# Tuning a minibinder against an ArsR family regulator

The target is a DNA-binding transcriptional regulator of the ArsR family, from Actinomycetes. Its site is mostly helical, combining residues near the N-terminus with a long C-terminal stretch.

Target sequence: MAALDVLADPSRRHIVELVSGGELNASAIAAHFDFSRPAVSQHLAILVDGGVLDVRRAGTRRYFRLNPASLTEAGDWLQAQASRWTRVLDALESALDEGEI

Starting binder, with 93 residues and two main helices: SKEKEKLKAKARAISKRARKKLAKMKKVFKQFLYYSDKFMDILENSPEDDEDANEALVKLLSKLIDIDQDLEERAKDITKELEKLFKVLKKIQ

All structures and outcomes here are computed predictions rather than measurements. Each step makes one change to the parent, the best design so far.

## 1. Leu89Phe

Which is predicted to bind more strongly, Leu89Phe or the parent?

Prediction: Neither; they look equivalent. The ring keeps leucine's contact with target Leu92 and reaches Leu96 and Ile101, but the wider coverage brings no advantage. Leucine stays.

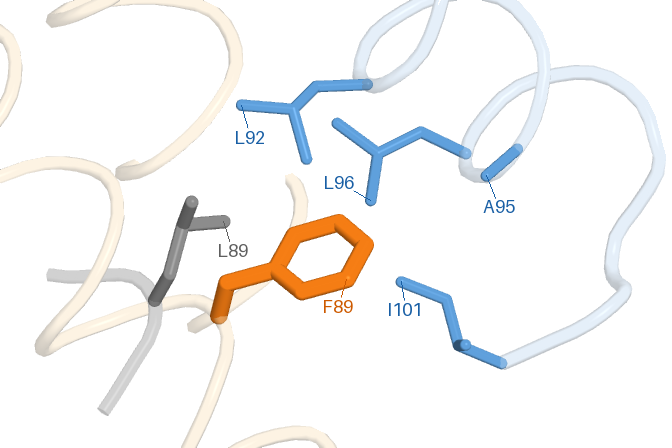
Leu89Phe near target Leu92, Leu96 and Ile101, with the old side chain gray, the new orange and target residues blue. These views use one predicted model apiece and draw its polar contacts as dashes; some don't hold up in repeat predictions, and the text doesn't count them.

## 2. Leu89Val

Is Leu89Val a stronger predicted binder than the parent?

Prediction: No, equivalent. The shorter valine still reaches target Leu92, suggesting that this end of helix 2 accepts several hydrophobic sizes. The parent stands.

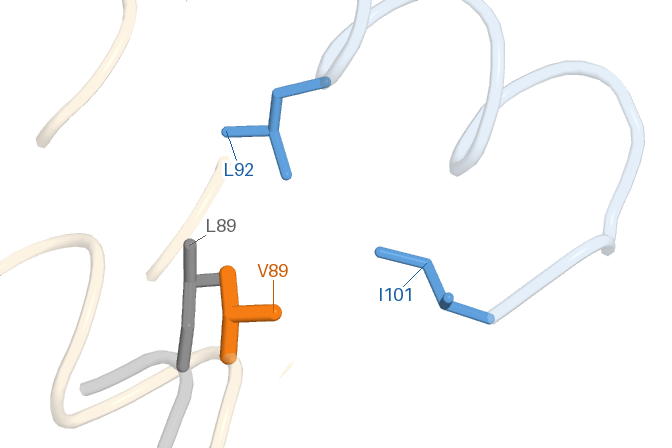
Leu89Val beside target Leu92 and Ile101.

## 3. Phe39Tyr

For modelled binding, is Phe39Tyr an upgrade or a downgrade?

Prediction: A sideways move. This helix 1 ring stays against target Leu71, adding contact with Leu66 and a hydrogen bond to Ser20's backbone. Losses elsewhere may offset that, and phenylalanine remains.

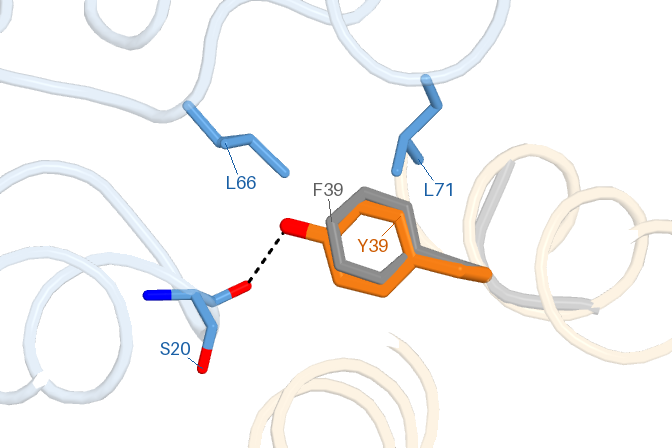
Phe39Tyr with target Ser20, Leu66 and Leu71, the parent overlaid on the new pose.

## 4. Leu43Phe

Does Leu43Phe diminish predicted binding?

Prediction: No, it is about the same. Leucine rests on target Pro68, and the larger ring also reaches Leu66. Some contacts elsewhere slip away, and the change is dropped.

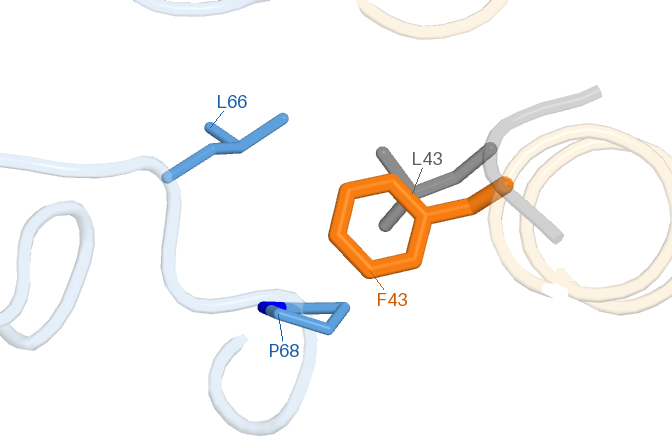
Leu43Phe beside target Leu66 and Pro68.

## 5. Leu71Val

How does Leu71Val rank against the parent in computed binding?

Prediction: They look level. Valine preserves this helix 2 position's contact with target Leu78 and adds Met1, so a smaller hydrophobic group seems sufficient. Leucine is retained.

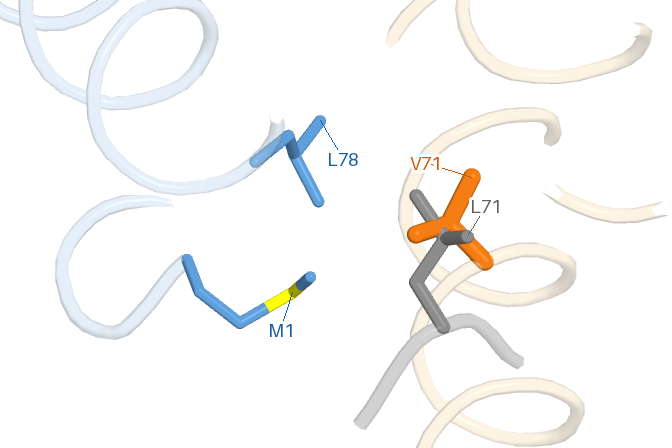
Leu71Val with target Met1 and Leu78.

## 6. Leu82Asn

Is Leu82Asn expected to bind more strongly than the parent?

Prediction: No, about equally. Leucine lies against target Trp85, whereas polar asparagine only grazes Trp85 and Leu89. Close packing here appears dispensable, though the parent is kept.

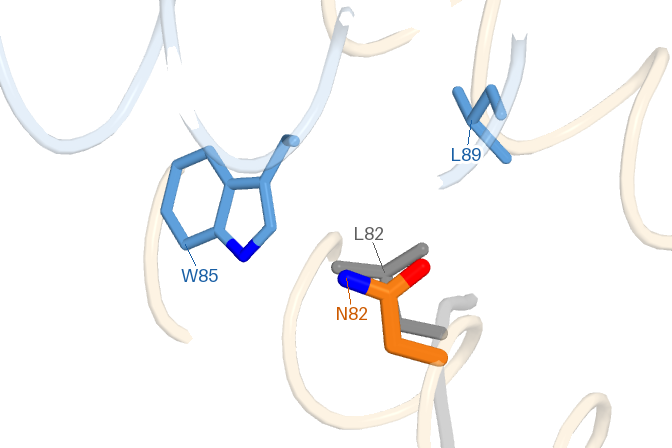
Leu82Asn near target Trp85 and Leu89.

## 7. Val58Pro

Does Val58Pro move predicted binding up or down?

Prediction: Neither. Contact shifts from target Val16 and Glu17 to Ser20. Proline usually strains helices, but a new salt bridge from binder Asp66 to target Arg13 may compensate. Valine stays.

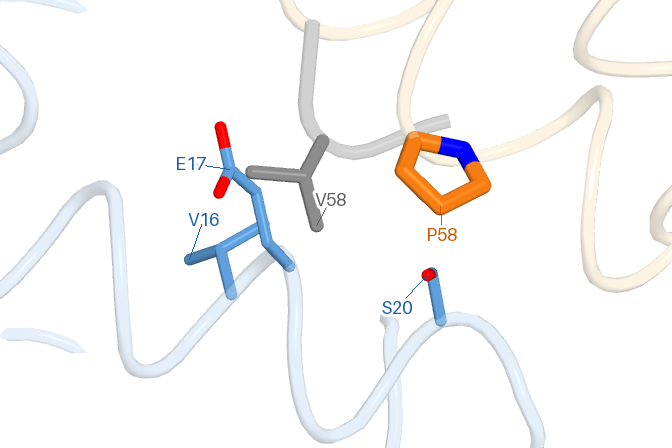
Val58Pro with target Val16, Glu17 and Ser20.

## 8. Ala18Pro

Does modelled binding suffer with Ala18Pro?

Prediction: No, it holds steady. Both compact side chains touch target Leu89 from helix 1, which may explain the tie. The parent carries on.

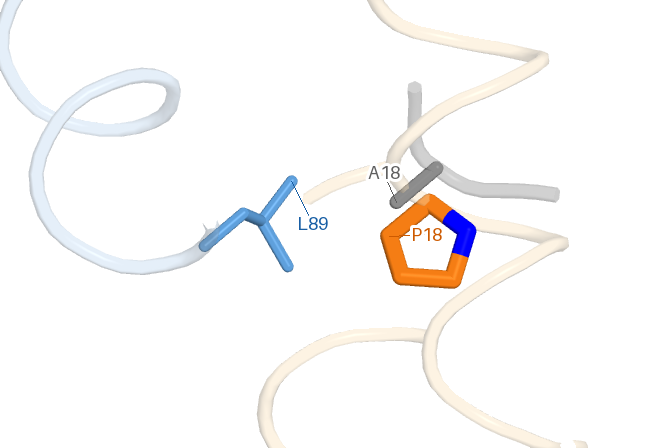
Ala18Pro beside target Leu89.

## 9. Leu82Arg

Between Leu82Arg and the parent, which should bind more strongly?

Prediction: The parent, which is kept. Arginine still meets target Trp85, but binder Arg19 loses its hydrogen bond to target Leu89's backbone. Since asparagine is tolerated, arginine's charge or length beside this hydrophobic patch is a likelier problem than polarity alone.

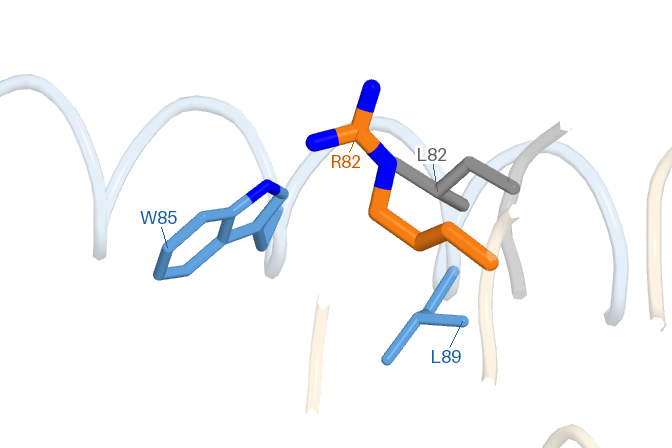
Leu82Arg near target Trp85 and Leu89.

## 10. Asp68Tyr

Does Asp68Tyr make a stronger predicted binder?

Prediction: Yes, far stronger. Aspartate, midway along helix 2, touches only target Met1. Tyrosine instead settles against target Leu4, Ala74 and Leu78, linking the site's N-terminal and C-terminal parts. An aromatic ring probably suits these nonpolar neighbors much better than a carboxylate. This becomes the parent.

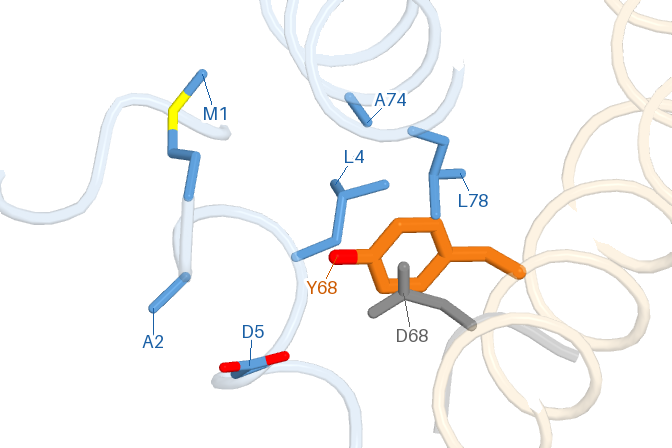
Asp68Tyr among target Met1, Leu4, Ala74 and Leu78.

## 11. Ser15Ile

Is Ser15Ile an upgrade or a downgrade in computed binding?

Prediction: Neither. Serine's hydrogen bond to target Glu93 gives way to packing against Leu89, Leu92 and Glu93. The trade appears even, and serine remains in helix 1.

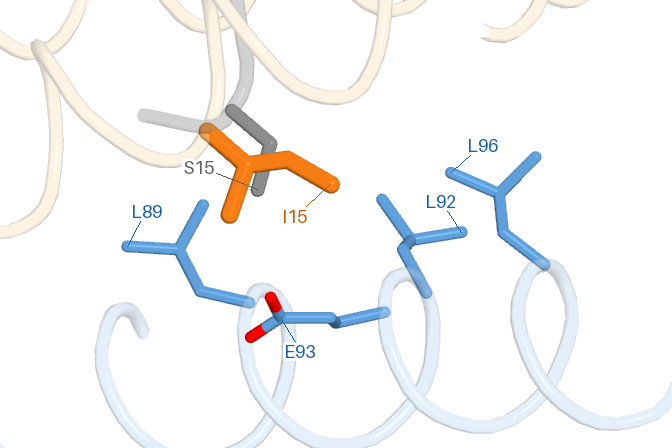
Ser15Ile with target Leu89, Leu92 and Glu93.

## 12. Ser62Thr

Is predicted binding diminished by Ser62Thr?

Prediction: Yes, diminished. Serine hydrogen-bonds to target Arg13 and Glu17, and its backbone also engages Arg13. Threonine loses these bonds and merely brushes target Leu7, perhaps because its extra methyl group disrupts a close polar fit. Serine stays.

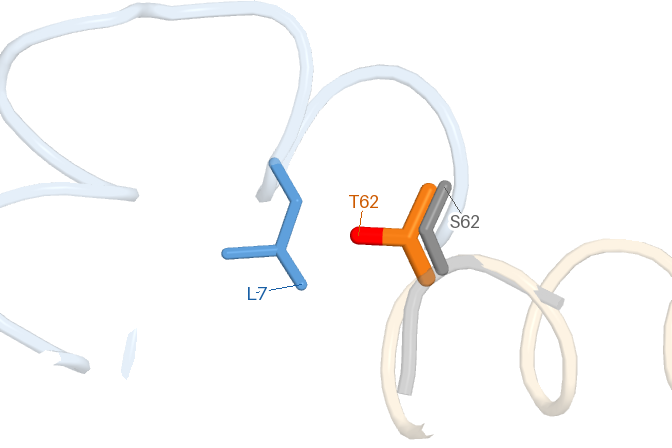
Ser62Thr near target Leu7, the parent overlaid on the new pose.

## 13. Ile65Tyr

Which has the stronger modelled binding, Ile65Tyr or the parent?

Prediction: The parent. Isoleucine sits against target Leu7 and Arg13, while tyrosine meets Val52 and hydrogen-bonds to Gly50's backbone. The ring may be too bulky for the original fit, since distant contacts also rearrange. The change is discarded.

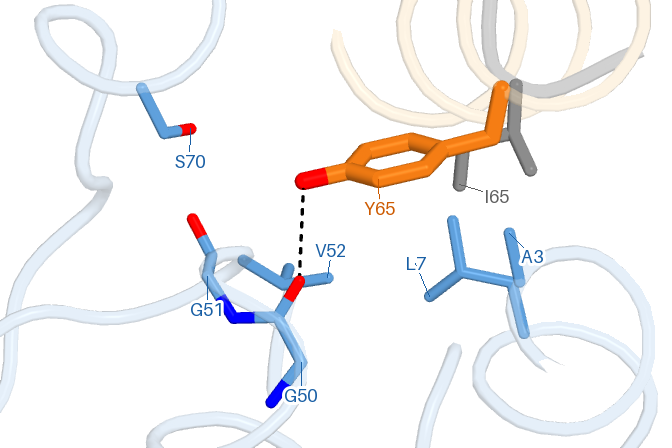
Ile65Tyr with target Leu7, Gly50 and Val52, the parent overlaid on the new pose.

## 14. Asn54Leu

Is Asn54Leu predicted to bind more strongly than the parent?

Prediction: No, far more weakly. Leucine still touches target Gly21 but cannot replace asparagine's hydrogen bond to its backbone. Binder Ser62 also loses its bond to target Glu17, suggesting that asparagine positions the start of helix 2. It is retained.

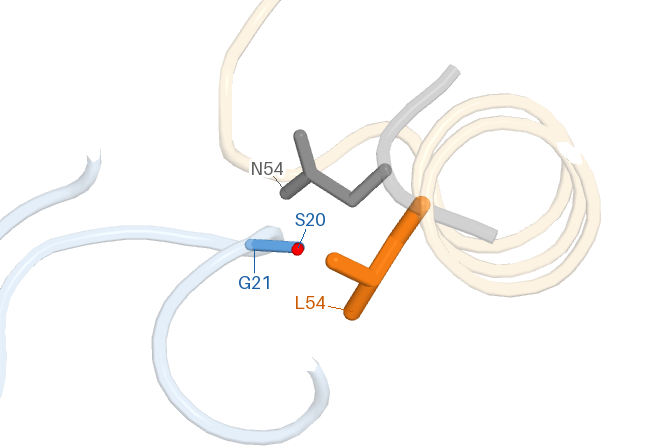
Asn54Leu beside target Ser20 and Gly21.

## 15. Ile78Val

Does Ile78Val help or hurt expected binding?

Prediction: It is a sideways move. Valine maintains the contact with target Trp85, so the missing carbon seems unimportant. The parent stands.

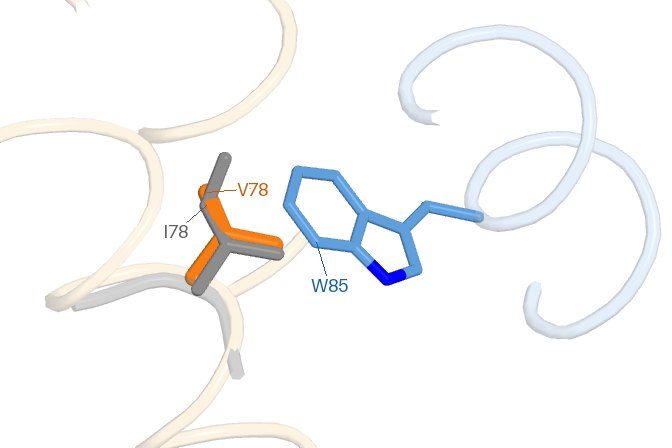
Ile78Val beside target Trp85.

## 16. Glu72Ile

Does Glu72Ile weaken computed binding?

Prediction: No, it enhances it. Glutamate puts a negative charge near target Asp5. Isoleucine removes that likely repulsion and lies against target Trp77, while binder Tyr68 gains contact with Asp5. Charge relief and packing may both contribute. The change carries forward.

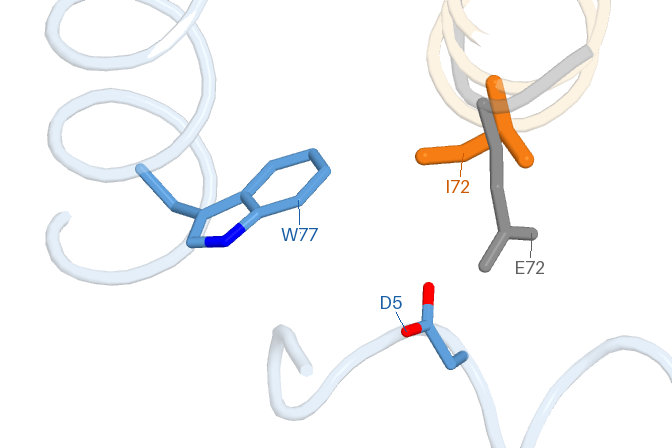
Glu72Ile with target Asp5 and Trp77.

## 17. Gln69Phe

Which ranks higher for predicted binding, Gln69Phe or the parent?

Prediction: The variant appears stronger. Glutamine's hydrogen bond to target Leu7's backbone is replaced by a ring spread across Asp5, Leu7 and Ala8. The broader packing plausibly outweighs the lost bond, and the change is kept.

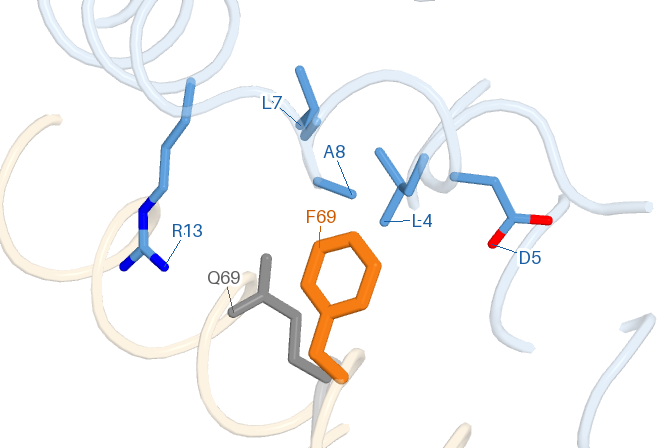
Gln69Phe among target Asp5, Leu7 and Ala8.

## The resulting design

The best design combines Asp68Tyr, Glu72Ile and Gln69Phe. It is predicted to bind far better than the start, with a confidently modelled interface.

Final sequence: SKEKEKLKAKARAISKRARKKLAKMKKVFKQFLYYSDKFMDILENSPEDDEDANEALVKLLSKLIDIYFDLIERAKDITKELEKLFKVLKKIQ

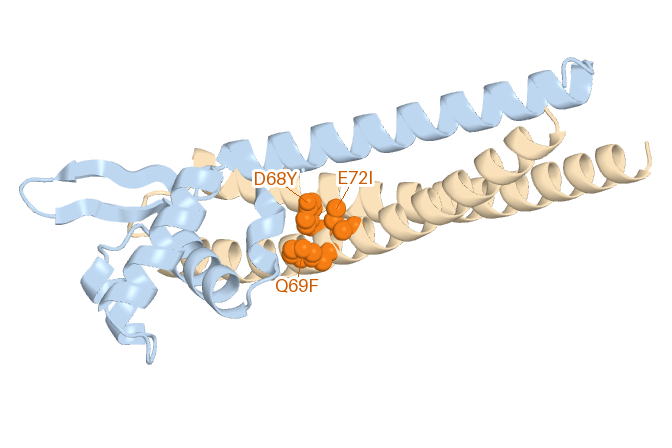
The final complex, with the target pale blue, the binder pale orange and the changed side chains as orange spheres.

## What this target wants

The predictions favor aromatic rings at binder positions 68 and 69 and a hydrophobic side chain at 72, together covering target Leu4, Leu7, Ala8, Ala74, Trp77 and Leu78. Earlier in helix 2, they favor small hydrogen-bonding residues, Asn54 and Ser62, and the aliphatic Ile65.

In the model, binder Leu22, Met25 and Phe29 line the target's C-terminal stretch, while Arg12 and Arg19 form salt bridges to it, though no step tests these positions. Added contacts at binder positions 15, 39, 43 and 89 bring no predicted gain.

The predictions argue against acidic residues at binder positions 68 and 72, arginine at 82, tyrosine at 65, and changes that sacrifice the hydrogen bonds at 54 or 62.